Engineer: The target is a bacterial MarR family transcriptional regulator: MGDRYEELKEVLSANEALAIICYNKYHHKGLINCTRVSEMIKVPINKVKDTCVKLEEMKVLKIHRTGYDMEVEMLDQDDTHTRHIIDEVIWDNKQEYGKIYKKLITAELVDFMNYMK

The starting design is a 68-residue minibinder: SKEEKVEAFKKRQKELTEIFGFQEPPAEKMIKAMEYMLKNDYEKFEKEFLKQIKEWEEAADKYFKENF

How does it sit?

Analyst: Every structure and binding effect here is computed, not measured. The binder's three helices gather along the target's C-terminal helical stretch. Binder F9, M30, F49 and I53 surround target L109, while F45, F49 and L50 cover target M113. Binder E46 and D61 form salt bridges with target K117 and K102. Each step modifies the incumbent, the best design so far.

Engineer: The first step combines K5I, F20L and E57L. Binder K5 hydrogen-bonds to the backbone of target Y115, F20 rests on target Y97 and Y101, and E57 hydrogen-bonds to target T106. Is affinity expected to increase?

Analyst: No, a decrease is expected, and the starting design stays. The variant has no reliable placement on the target. Neither isoleucine nor leucine has a side chain that can hydrogen-bond, which may matter, but the substitutions cannot be judged separately.

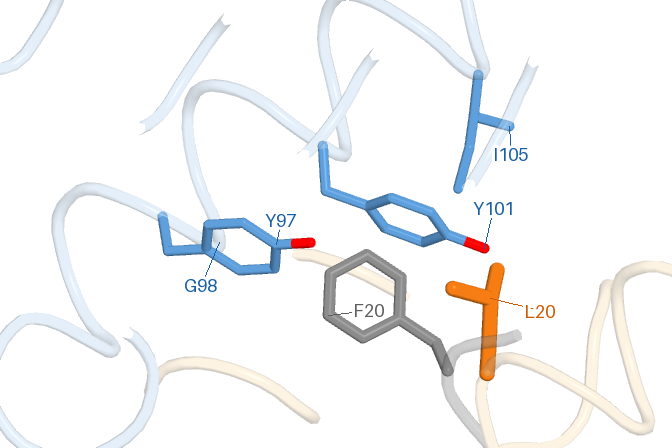
F20L, with the variant overlaid on the earlier pose near target Y97 and Y101; the old side chain is gray, the new one orange and target residues blue. Throughout, dashed lines are the polar contacts of just the one model drawn; some don't hold up in repeat predictions, and the text doesn't count them.

Engineer: Next is E57Q alone, at the glutamate lying against target K102 and T106. What is the expected effect?

Analyst: It is expected to enhance binding and is carried forward. Glutamine still touches K102 and hydrogen-bonds to T106. A neutral amide may suit this spot by keeping the bond without needing a charge partly stripped of water.

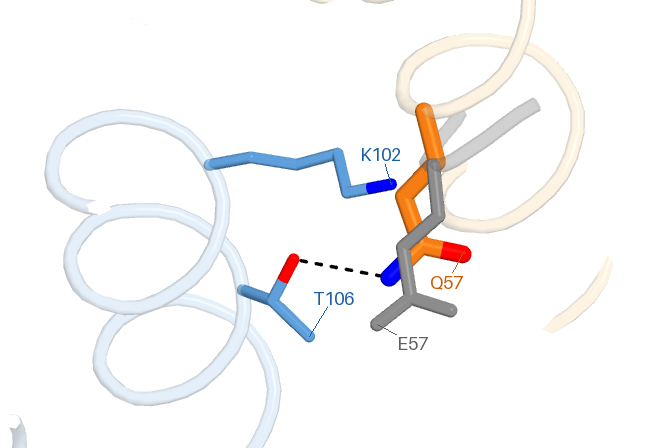
E57Q beside target K102 and T106.

Engineer: Imagine K5M, M34E and Q57W together. Binder K5 and Q57 hydrogen-bond to target Y115 and T106, and M34 touches target F112. How would affinity compare?

Analyst: Predicted affinity is lower than the incumbent's, and the pose becomes uncertain. As in the first step, polar side chains at 5 and 57 give way to largely hydrophobic ones. A charge facing F112 could also be costly.

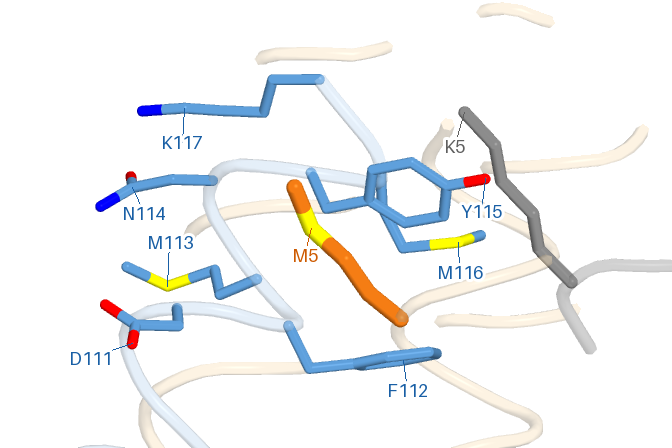
K5M, overlaid on the earlier pose, near target Y115 and M116.

Engineer: Do Q13A, G21A and P26L damage the interface? Binder Q13 only grazes target L109, and the other two make no lasting contact.

Analyst: No, predicted binding benefits greatly, and all three are kept. None of the new residues steadily touches the target. Elsewhere, binder R12 trades packing on target Y26 for a salt bridge with target E108, W56 reaches target L109, and F49 leaves target F112. Alanine and leucine favor helices more than glycine and proline do, so a steadier second helix is a plausible explanation.

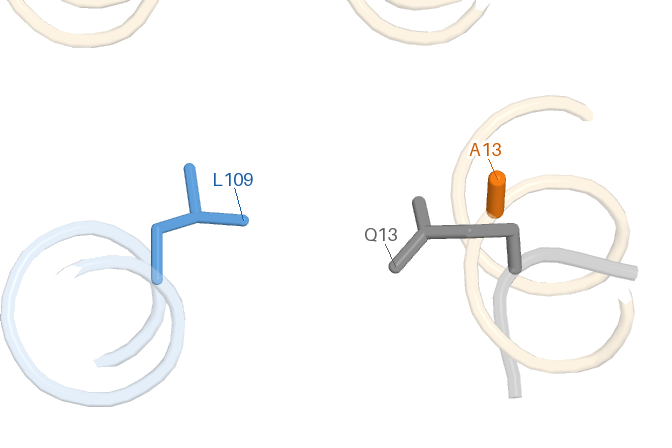
Q13A near target L109.

Engineer: Now Q23M, F45M and I53M. Binder Q23 hydrogen-bonds to target Y101, F45 covers target M113 and M116, and I53 meets target L109 and V110. Does this variant outperform the incumbent?

Analyst: It is predicted to underperform badly, with no dependable pose. Methionine cannot reproduce glutamine's hydrogen bonding, and its flexible chain may fill these hydrophobic sites less snugly.

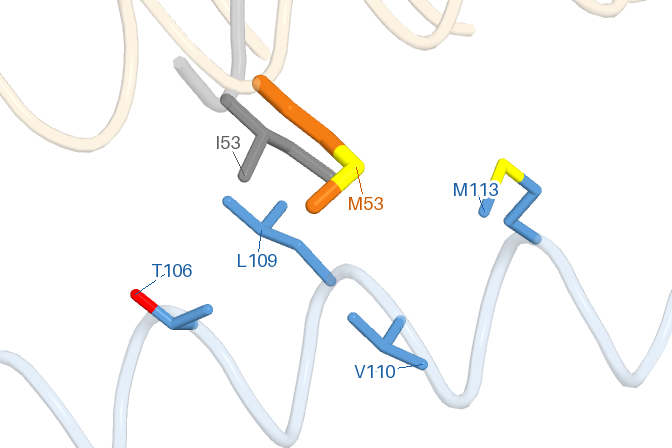
I53M near target L109, V110 and M113.

Engineer: Binder I19 leans on target Y26, F49 on target M113, and I53 on target L109 and V110. Are I19R, F49N and I53F expected to raise affinity?

Analyst: No, a large decrease is expected, and the binder's placement is unresolved. Asparagine probably leaves the hydrophobic center poorly covered, while a ring at 53 may crowd it. Arginine's share is unknown.

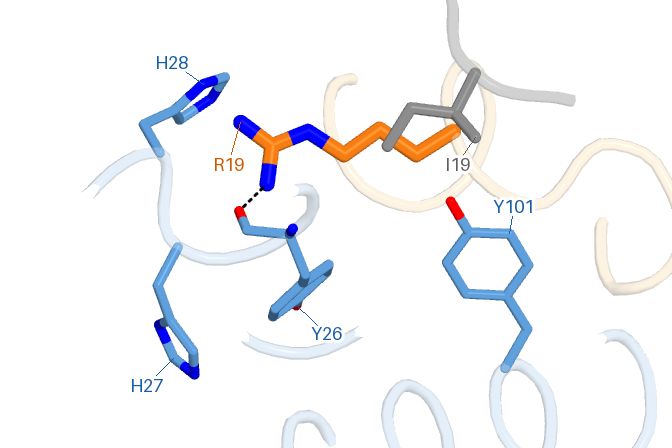
I19R near target Y26 and Y101.

Engineer: What is the expected effect of I19H with Q52G? Binder I19 touches target Y26, while Q52 has no regular partner on the target.

Analyst: The pair is expected to enhance binding and joins the incumbent. Binder H19 lies against target K25, G52 stays off the target, and F68 picks up target I90. Histidine may suit this partly polar edge, but glycine usually weakens a helix, and neither substitution can claim the gain alone.

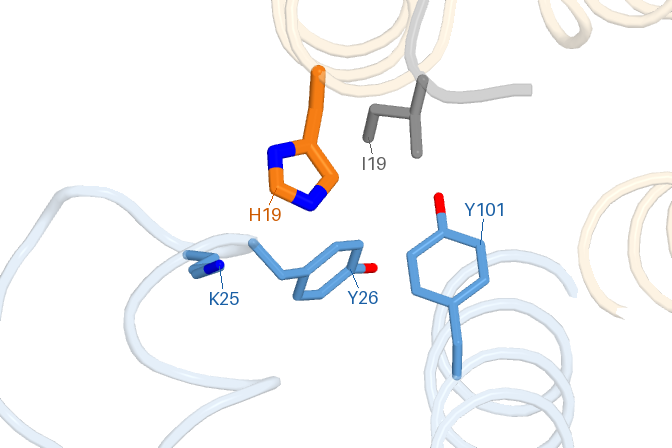
I19H beside target K25 and Y26.

Engineer: Suppose the incumbent takes L16N, E18K and G52V. Binder L16 touches target Y26 and I105; the other two have no persistent contact. How would affinity compare?

Analyst: It is predicted to be lower. Binder N16 keeps Y26 but loses I105, while K18 and V52 remain off the target. Binder H19 gains a hydrogen bond to target Y97, but R12 stops packing against target E108, and Q57 against K102. Losing hydrophobic cover over I105 is one likely cost.

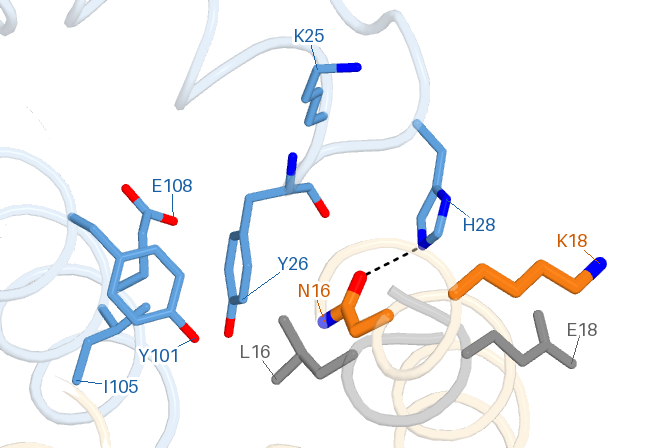
L16N and E18K, with target K25, Y26 and I105.

Engineer: Would L16E, F49L and I53T harm the interface? Binder L16 reaches target Y26 and I105, F49 covers target L109 and M113, and I53 covers target L109 and V110.

Analyst: Yes, predicted binding suffers severely, and no trustworthy pose emerges. The variant puts a charge beside I105 and shrinks the side chains at 49 and 53, which probably undermines the hydrophobic center.

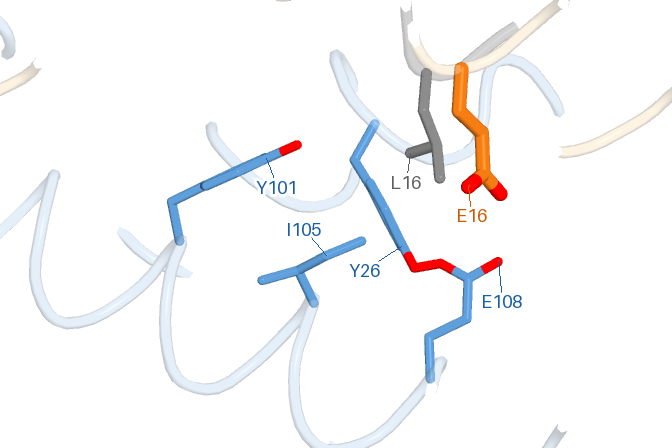
L16E, overlaid on the earlier pose, near target Y26, I105 and E108.

Engineer: Binder V6 just brushes target M116. Does V6L outperform the incumbent?

Analyst: Predicted performance is on par, so valine stays. Leucine also only skims M116, and binder F64 loses touch with target Y97. Position 6 seems too peripheral for a little extra bulk to help.

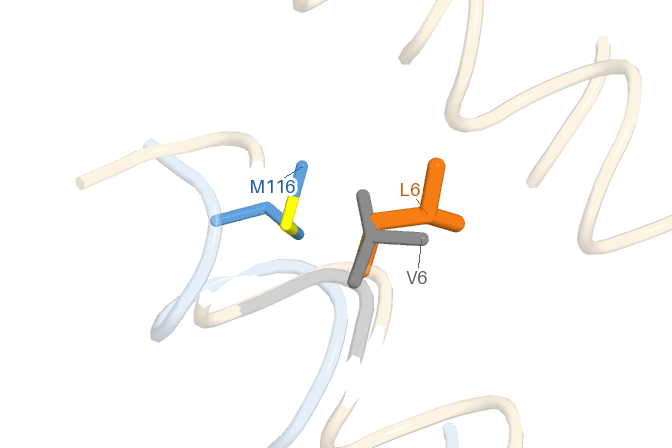
V6L near target M116.

Engineer: Next come F20L, L50I and D61R. Binder F20 touches target Y101, L50 touches target M113, and D61 forms a salt bridge with target K102. Is affinity expected to rise?

Analyst: No, it is expected to fall. Binder L20 and I50 keep their partners, but R61 has no stable contact. Replacing an acid with a positive charge beside lysine removes the salt bridge, a likely cost, although the lost ring at 20 may contribute.

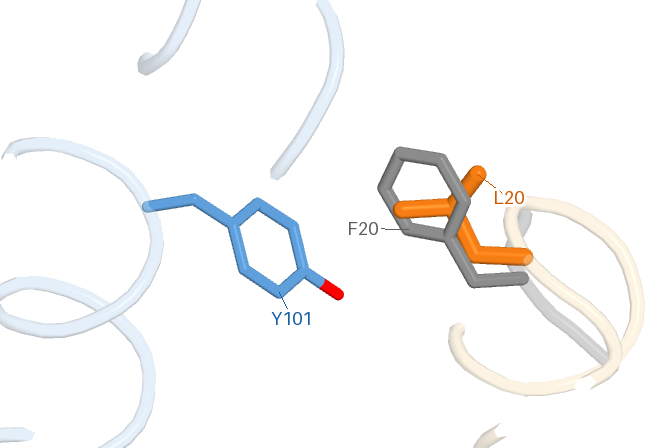
F20L beside target Y101.

Engineer: What should A27M, L38E and F64W do? Binder A27 and L38 make no consistent target contact, and F64 lies over target Y97, G98 and Y101.

Analyst: They are expected to enhance binding, and all are carried forward. Binder M27 reaches target L109, while E38 stays clear. W64 gives up Y101, keeps Y97 and G98, and hydrogen-bonds to the backbone of target K94. Glycine leaves room for a broad ring, and tryptophan brings a donor that phenylalanine lacks. Binder F20 also takes over target Y26 from L16. Either the new bond or the added packing could be responsible.

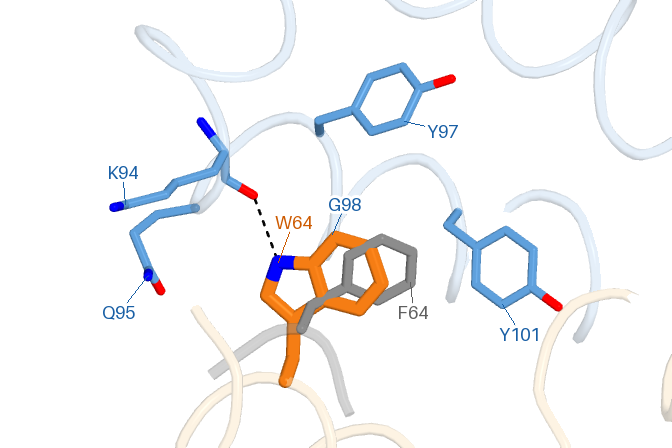
F64W with target K94, Y97, G98 and Y101.

Engineer: Picture a version with F20M and F49W. Binder F20 touches target Y26 and Y101, and F49 touches target L109 and M113. How would it compare?

Analyst: Its predicted affinity is lower. Binder M20 keeps both tyrosines. W49 hydrogen-bonds to the backbone of L109 and packs against target F112 and M113, but binder W56 loses L109. The larger ring may disturb its neighbors, or methionine may fit the tyrosines less well, so a new hydrogen bond is no guarantee.

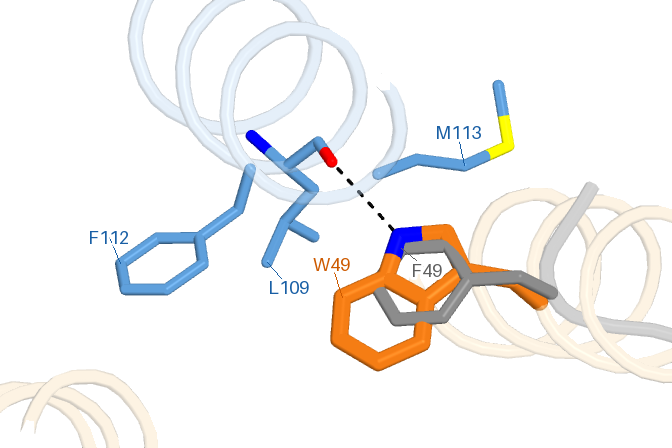
F49W with target L109, F112 and M113.

Engineer: Do F45S and F49I damage the interface? Binder F45 spans target M113, M116 and K117, and F49 spans target L109 and M113.

Analyst: Yes, modelled binding suffers greatly. Binder S45 no longer holds on to the target, I49 retains only M113, and E46 slips off M113. Binder H19 gains a hydrogen bond to target Y101, but removing both rings probably uncovers too much hydrophobic surface.

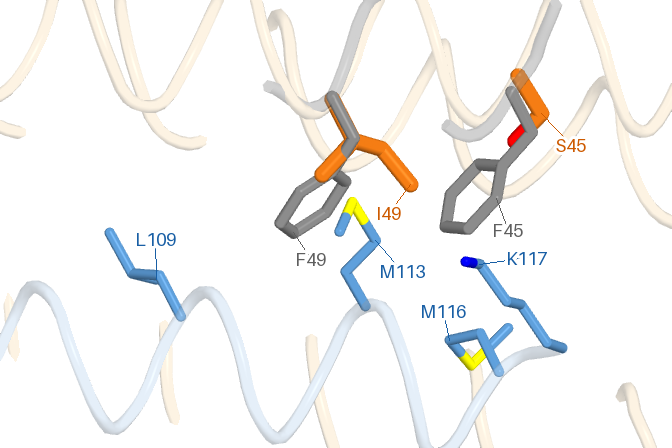
F45S and F49I near target L109, M113, M116 and K117.

Engineer: Consider H19I, M37F and W64F. Binder H19 now touches target Y26, M37 touches target M116, and W64 sits on target Y97 and G98 while bonding to K94. Does this outperform the incumbent?

Analyst: It is predicted to underperform. Binder I19 and F37 keep the same partners. F64 lies on G98 and target Y101 without the hydrogen bond, and binder F68 loses target W91. Two substitutions reverse parts of earlier gains, which supports histidine and tryptophan without isolating either.

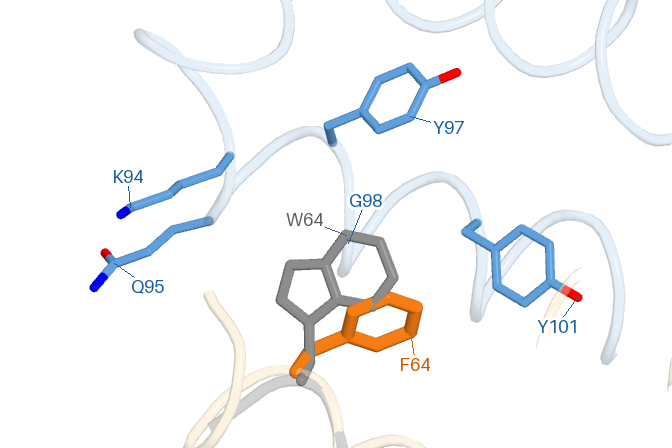
W64F with target K94, Y97, G98 and Y101.

Engineer: Are F20I, M37E and Q57H expected to increase affinity? Binder F20 meets target Y26 and Y101, M37 meets target M116, and Q57 touches target K102 and hydrogen-bonds to T106.

Analyst: No, a decrease is expected. Each new residue keeps those contacts, so they explain little. Elsewhere, binder K2 gains a backbone hydrogen bond to M116, but K5 loses its bond to target Y115, M34 leaves M116, and I53 leaves target V110. A charge against methionine or the missing ring at 20 could be the cost.

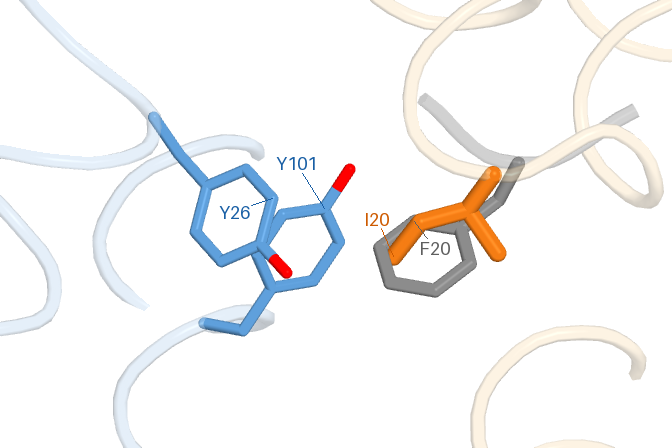
F20I with target Y26 and Y101.

Engineer: Binder F45 covers target M113, M116 and K117, and L50 touches M113. What is the expected effect of F45L with L50R?

Analyst: Essentially none is expected, so the incumbent stays. Binder L45 keeps only M116, and R50 still touches M113, presumably through its aliphatic stem. Binder Y42 and E46 now pack against K117, and F49 against M116, which may make up for the smaller side chain.

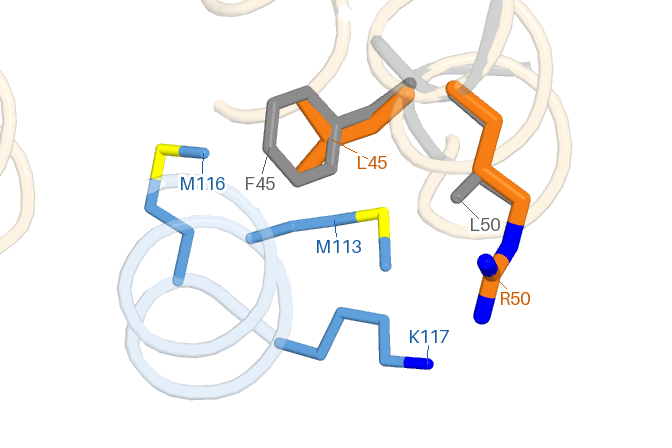
F45L and L50R with target M113, M116 and K117.

Engineer: Which design is best overall?

Analyst: The one carrying Q13A, I19H, G21A, P26L, A27M, L38E, Q52G, E57Q and F64W. It is predicted to bind far better than the start, with a confidently modelled interface.

Its sequence is: SKEEKVEAFKKRAKELTEHFAFQEPLMEKMIKAMEYMEKNDYEKFEKEFLKGIKEWQEAADKYWKENF

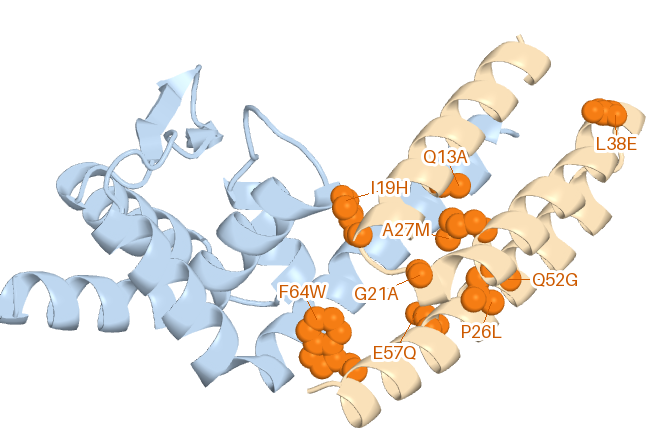
The whole final complex, with the target pale blue, the binder pale orange and side chains that differ from the start as orange spheres.

Engineer: What does this target want from a binder?

Analyst: The predictions favor hydrophobic cover over target I105, L109, V110, M113 and M116, with leucine at binder position 16, phenylalanine at 49, isoleucine at 53, and phenylalanine or perhaps leucine at 45. Binder F9, M27, M30 and W56 also enclose L109. Phenylalanine is favored at 20, against target Y26 and Y101, and tryptophan at 64, over target G98.

Around that center, they favor polar partners: binder K5 for the target Y115 backbone, R12 for target E108, Q23 for target Y101, Q57 for target T106, and acids at 46 and 61 for target K117 and K102. Helix-friendly residues away from the interface, as at binder 21 and 26, accompany the largest predicted gain.

Most of this rests on combined substitutions, but the predictions argue against polar residues at binder position 16, resizing 49 or 53, removing the ring at 20, serine at 45, hydrophobic replacements at 5 and 57, and a positive charge facing target K102.